Q: The target is a bacterial hydrolase: MNASRNAAGPFEAVDAVTVEAGYATGLLGIPPEAHGLVLFAHGSGSGRFSPRNTMVAQALQRVGLATLLLDLLRDGEARDRRNVFDITLLAKRLRGATHWVQRAPHLAALPVCYFGAITGAGAALLAASADDARITAIVSRGGRPDLAGATALARVRAPTLLVVGSRDTAVIALNRAAMRAMTCECDMVIVPGATHLFEEEVTLEQVANHAVGWFLSHLRAPL

The starting minibinder is: MKIPKRQRIGGYEIIVEDISPEDEVSFRLIEPDGDVSDVELDRFEYEMFIASLKDLNPDVEILEA

The predicted pose of the binder on its target:
Amino acid sequence: MNASRNAAGPFEAVDAVTVEAGYATGLLGIPPEAHGLVLFAHGSGSGRFSPRNTMVAQALQRVGLATLLLDLLRDGEARDRRNVFDITLLAKRLRGATHWVQRAPHLAALPVCYFGAITGAGAALLAASADDARITAIVSRGGRPDLAGATALARVRAPTLLVVGSRDTAVIALNRAAMRAMTCECDMVIVPGATHLFEEEVTLEQVANHAVGWFLSHLRAPL
Amino acid sequence: MKIPKRQRIGGYEIIVEDISPEDEVSFRLIEPDGDVSDVELDRFEYEMFIASLKDLNPDVEILEA
């Protein structure tokens, strides 16, 4: 089944299969002639089945980007808020999944990007701050990049887009604080009418459009 | 452990206005460029946010305990 159609709708991801990427379980979707791979960092519950992440993943697949929707915490772990906010644990597992895809023969050639939500955004930035990290670009949706810590934020090299909703002034302020700590290419987009959850279809579509634009602009065009 | 009523962390100023019985911390955040936001976080989230600011900005001044 090919999800490369340009129509909005409940179309499942192309070749969505369950994989074990290190300690993380994920749903892997690979469109025809994929030229990049986006790992979704999610710190709560069954994120790989999230309708919001699925919608964004489908938008990315329609433009030739493979997606891996990851659960960084097991169900039992996700019920404990201390694990949900354990950015070090989440980042460690995201790095493990990243190493897994970079060694998998059919994925290893794809540039890797991160899409993180809420505490997953903090995990993505911390993971990308490692000296050996090879992450092409990062998008944060309604995230807590501040939780990565200032030292890590200053070390991130991957171009980072912070997408925040206009209705959540606390999240805007926290994202501005993180942006001030960053030294890489970093931009912030405020989506009118949205909270950090991006619950409305229109606001989620804007997130997907911004993510598509950011990732494509930082991925090399095919020779 | 103890949340100061007012502190400056680098260019940020944090003014705690209320702590509810459910441990929700209501505070005013003044950013380095002068932007002001009214923020509410539970105590756990608040302490993590403050720790993150202190990690970036070691110059901390308690203005009101």

A: Every structure and outcome here comes from a computational prediction of the interface, with nothing measured in a lab.

Q: What does L53P do to the binder?

A: It brings a large predicted loss. Leu53 has no steady target contact, and the variant cannot be placed reliably. Proline lacks a backbone NH and probably disrupts the helix here.

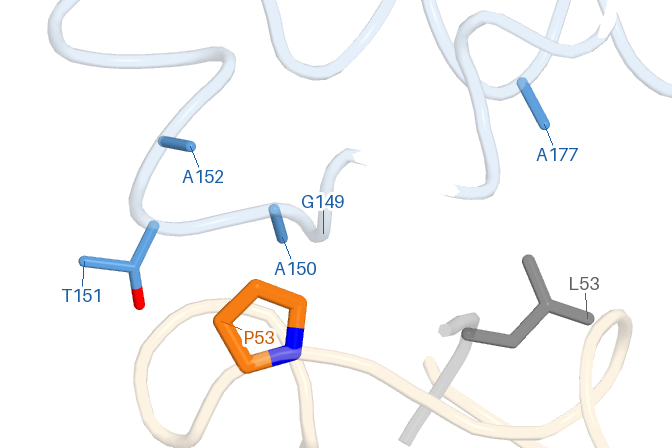
L53P overlaid on the earlier pose near Ala150 and Ala177, with the old side chain gray, the new orange and target residues blue. Throughout, dashed lines are the polar contacts of just the one model drawn; the discussion ignores those that don't recur across predictions.

Q: And L29A+E31T?

A: The modelled interaction gets weaker. On the third strand, Leu29 grazes the target's Ala173, while Glu31 forms salt bridges with its Arg176 and Arg180. The variant's pose is uncertain, but losing that charge may contribute.

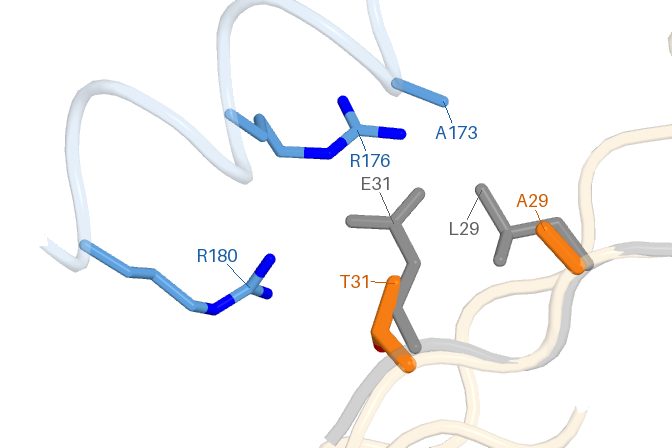
L29A+E31T overlaid on the earlier pose near Ala173, Arg176 and Arg180.

Q: What about L29P+P32E+F49Y+L56V?

A: This is predicted to be very harmful, with no dependable pose. The edits put proline in a strand and alter contacts with the target: Pro32 with Arg180, Phe49 with Leu174, and Leu56 with Ala150 and Ala181. Their effects cannot be separated.

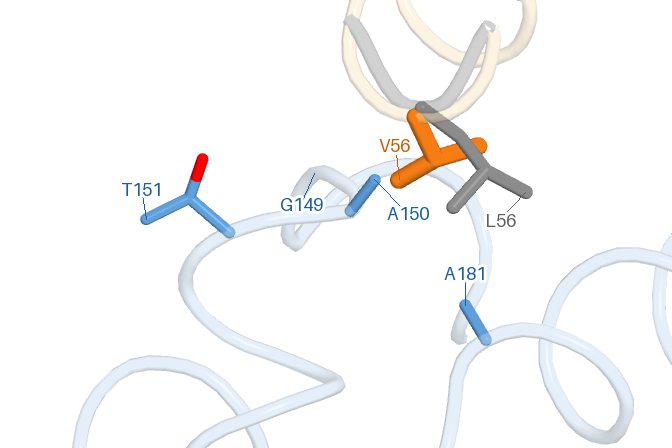
L56V overlaid on the earlier pose near Ala150 and Ala181.

Q: How does D35N+S52E fare?

A: It is a predicted loss, and the placement is unclear. Asn35 lacks the charge that pairs Asp35 with the target's Arg176. Glutamate may also crowd the spot where Ser52 hydrogen-bonds to the backbone of the target's Asp146.

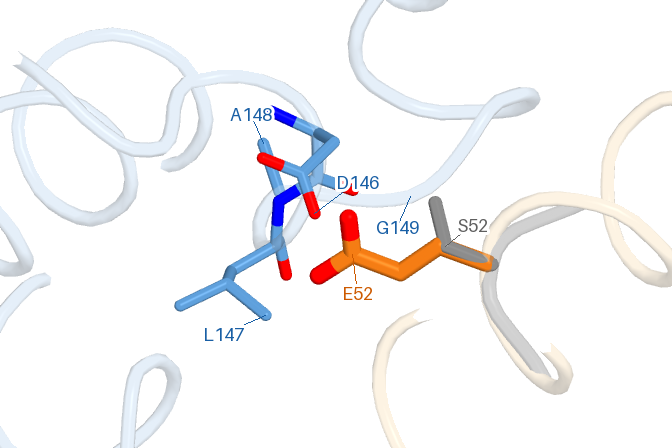
S52E overlaid on the earlier pose near Asp146 and Leu147.

Q: What happens with P32N?

A: The modelled interaction gets much stronger. In this loop, Pro32 rests on the target's Arg180, whereas Asn32 has no steady partner. Elsewhere, Tyr12 and Phe49 gain packing on the target's Ala173 and Ala170, and Asp35 loses its salt bridge. A freer loop may let the binder settle better. This becomes the template, the design that further edits build on.

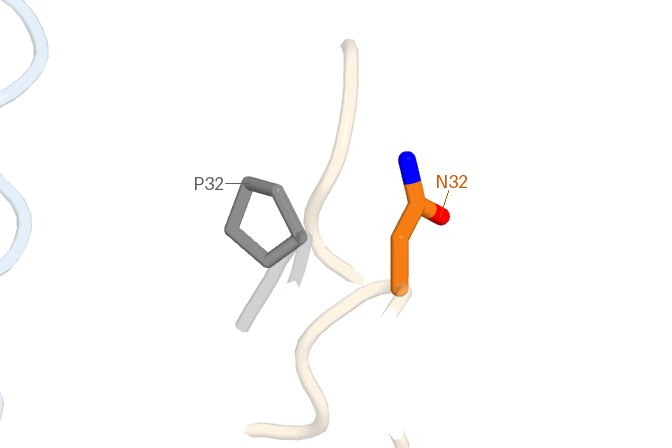
P32N with the old binder overlaid on the new pose, and no target residue near enough to draw.

Q: What does N57S+A65E do?

A: It is predicted to boost binding, and both edits join the template. Asn57 only brushes the target's Arg180 and Ala177, while Ser57 and either residue at position 65 make no lasting contact. The contacts leave this gain unexplained.

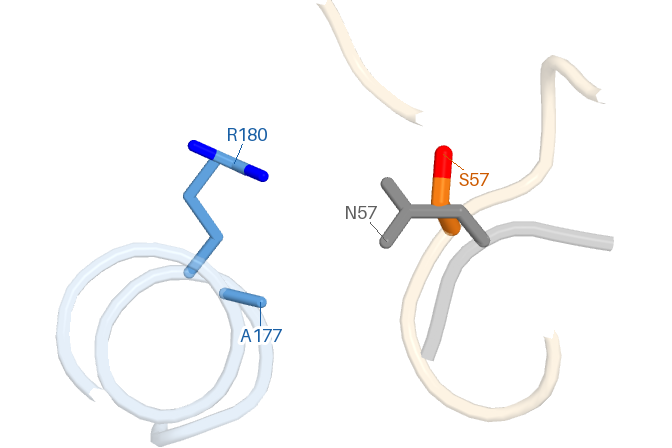
N57S near Ala177 and Arg180.

Q: And L56W?

A: A large predicted loss follows. The helix residue Leu56 nestles against the target's Asp146, Ala150, Ala177 and Ala178. Tryptophan also reaches Gly149, Leu153 and Ala181, but the binder's Asp55 loses its hydrogen bond to the Ala150 backbone. The bulky ring may displace the helix end.

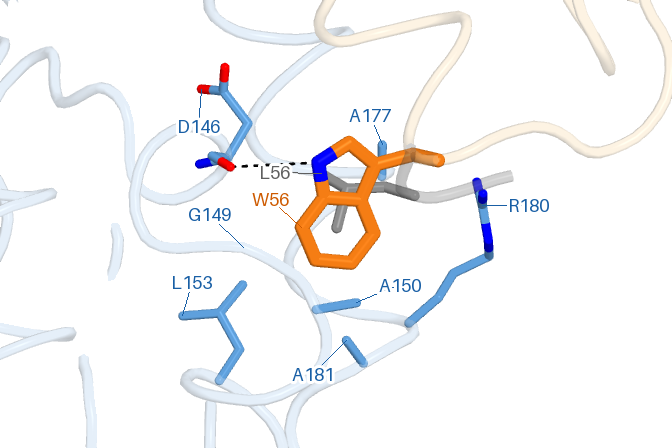
L56W near Asp146, Ala150, Leu153 and Ala177.

Q: What about Y12V+L41M+E45M+M48Q?

A: The set is predicted to be helpful and enters the template. Met45 trades Glu45's salt bridge with the target's Arg81 for packing on Phe85, a ring that Gln48 touches as Met48 did. Val12 gives up contact with the target's Ala173, and Met41 grazes Ala170. Methionine plausibly suits the aromatic surface, but no edit can be credited alone.

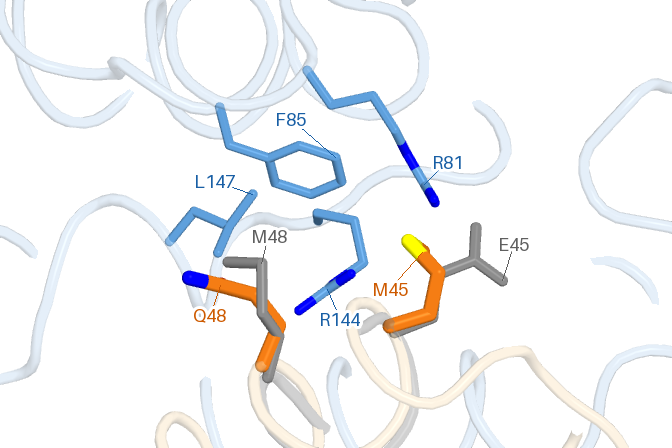
E45M and M48Q near Arg81 and Phe85.

Q: How does L29V+E31D+V39M+M41D fare?

A: It is predicted to diminish binding sharply. Val29 packs on the target's Ala170 instead of Thr169, Met39 also meets Ala170, and Asp41 loses touch. Asp31 keeps the salt bridge to the target's Arg176, and Asp33 gains one. These contacts do not readily explain the drop.

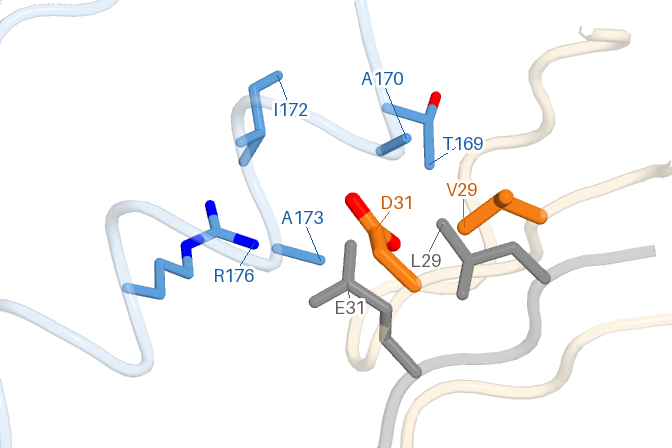
L29V and E31D near Thr169, Ala170 and Arg176.

Q: What does D42Y do?

A: The modelled interaction weakens. Tyrosine forfeits Asp42's salt bridge to the target's Arg81. Although Glu31 gains packing on the target's Ala173, Phe44 leaves Arg81 and Phe85, and Met45 leaves Phe85 too. The charge pair seems to anchor the start of the binder's helix.

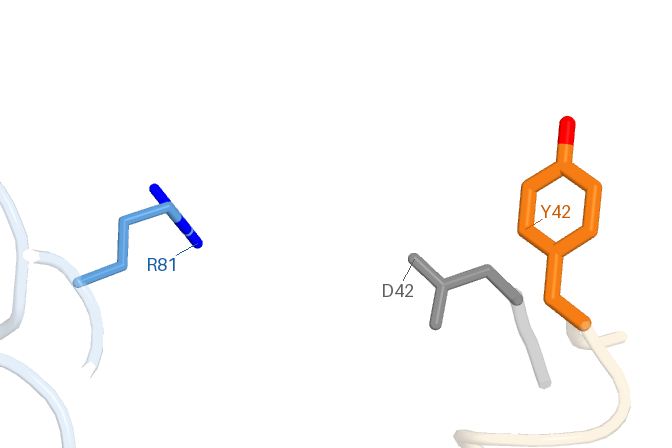
D42Y beside Arg81.

Q: And E31L+D42T+F49D+L56V?

A: The predicted loss is large, and the binder sits differently. The salt bridges to the target's Arg176 and Arg81 vanish, with Leu31 now on Ala173 and Leu174. Asp49 swaps Phe49's hydrophobic packing for hydrogen bonds to the target's Thr169, close to the like-charged Asp168. Val56 moves to the target's Ile118, Arg144 and His196. No single cause is isolated.

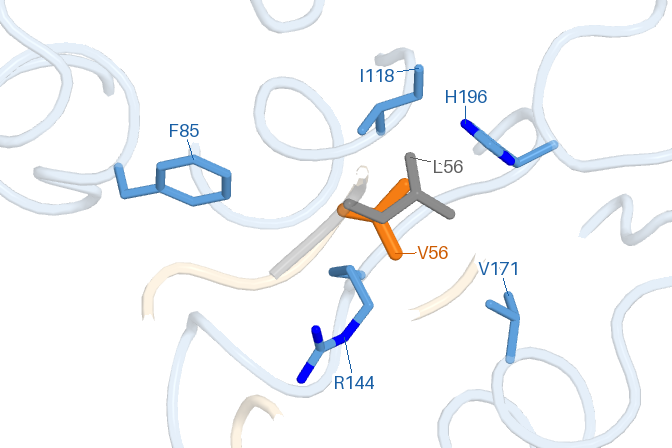
L56V near Ile118, Arg144 and His196, with the old binder overlaid on the new pose.

Q: What happens with L29Y?

A: It is predicted to be very harmful. Leu29 packs on the target's Thr169. Tyrosine keeps that contact, adds a hydrogen bond to its backbone, and reaches Ala170 and Ala173. The added contacts do not explain the loss, though the ring may be too large to seat well.

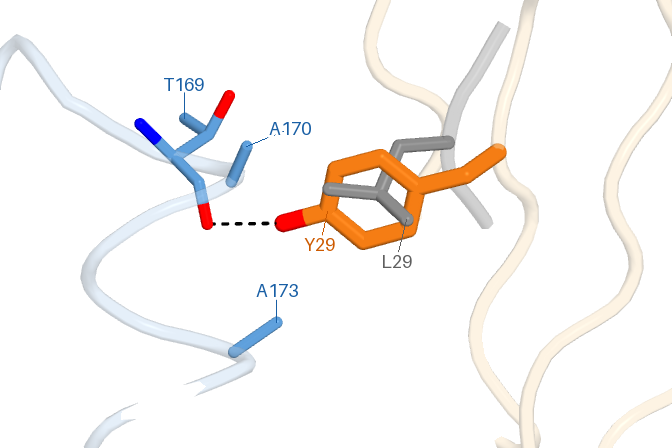
L29Y near Thr169, Ala170 and Ala173.

Q: What about Q7L+F44K+Q48K+D55E?

A: The modelled interaction gets far weaker, and no trustworthy pose emerges. Gln7 has no steady target contact, but the lysines replace residues that pack on the target's Phe85, and its nearby Arg81 could repel them. Glu55 may also disturb the hydrogen bond to the target's Ala150.

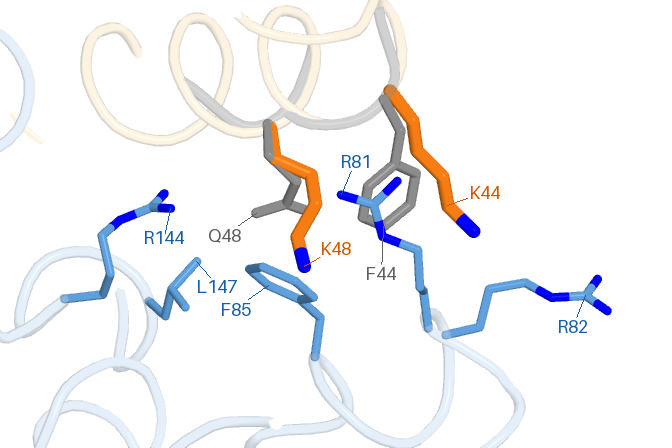
F44K and Q48K overlaid on the earlier pose near Arg81, Arg82 and Phe85.

Q: How does S37M+Q48N fare?

A: It is predicted to diminish binding. Met37 still touches the target's Thr169 but loses the serine's hydrogen bond. Asn48 stays on the target's Phe85, and both it and Ser52 gain hydrogen bonds to Arg144. The lost bond may matter more, though the edits are not separated.

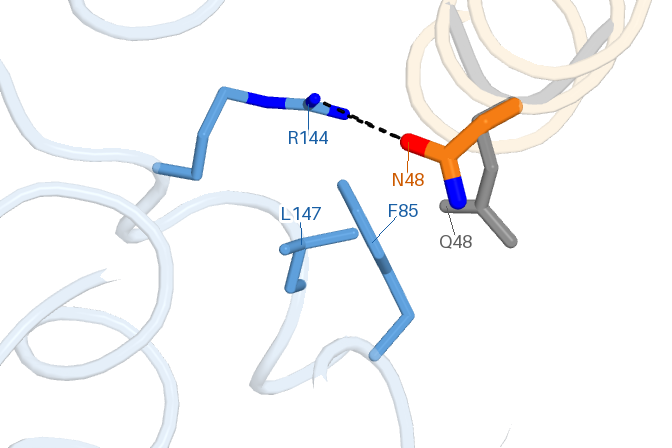
Q48N near Phe85 and Arg144.

Q: What does M45D+Q48F do?

A: It gives a large predicted loss. Asp45 makes no steady contact, and Phe48 lies on the target's Leu147 instead of Phe85. Asp42's salt bridge and Phe44's packing also disappear, suggesting that the contacts around the target's Arg81 and Phe85 depend on one another.

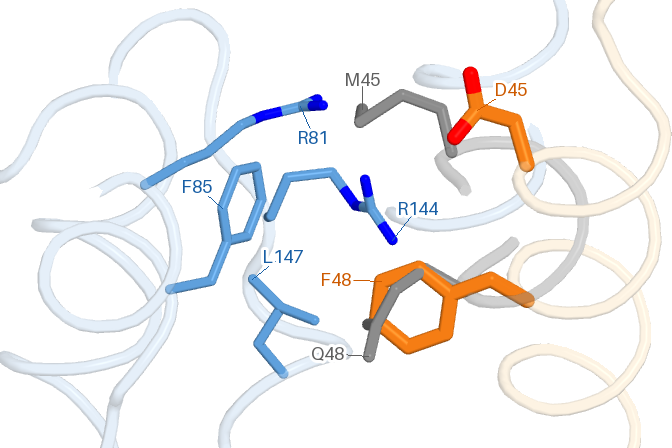
M45D and Q48F near Arg81, Phe85 and Leu147.

Q: And V39Q+F44D+M45Q+L53S?

A: This is predicted to be severely harmful, leaving the pose unresolved. In the template, Val39 skims the target's Thr169 and Ala170, Phe44 and Met45 cover Phe85, and Leu53 now contacts Leu174. Making them all polar probably strips away too much hydrophobic packing.

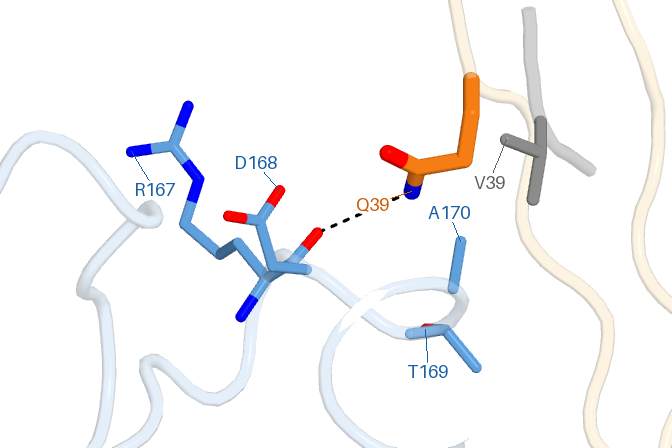
V39Q overlaid on the earlier pose near Thr169 and Ala170.

Q: Which design is best overall?

A: The template carrying Y12V+P32N+L41M+E45M+M48Q+N57S+A65E has a confidently modelled interface and a large predicted gain over the start. Its sequence is: MKIPKRQRIGGVEIIVEDISPEDEVSFRLIENDGDVSDVEMDRFMYEQFIASLKDLSPDVEILEE

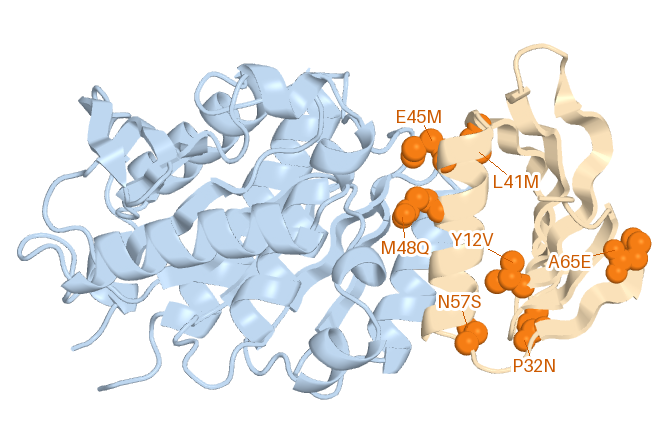
The final complex, with the target pale blue, the binder pale orange and changed side chains as orange spheres.

Q: What does this target want from a binder?

A: The predictions favor a largely hydrophobic helix face. The binder's Phe44 and Met45, along with Gln48, cover the target's Phe85; Phe49 and Leu53 meet its Leu174; and Leu56 fits among its Ala150, Ala177 and Ala178.

Around that packing, they favor acidic side chains at binder positions 42 and 31, facing the target's Arg81 and Arg176. The binder's small polar Ser37 and Ser52 hydrogen-bond to Thr169 and Asp146, and its Asp55 to the Ala150 backbone. Several of these preferences rest only on combined edits.

Single edits give the clearest evidence, favoring asparagine over proline at loop position 32 and arguing against proline at 53, tyrosine at 42, and large aromatics in place of Leu29 or Leu56. Extra contacts alone do not ensure stronger predicted binding.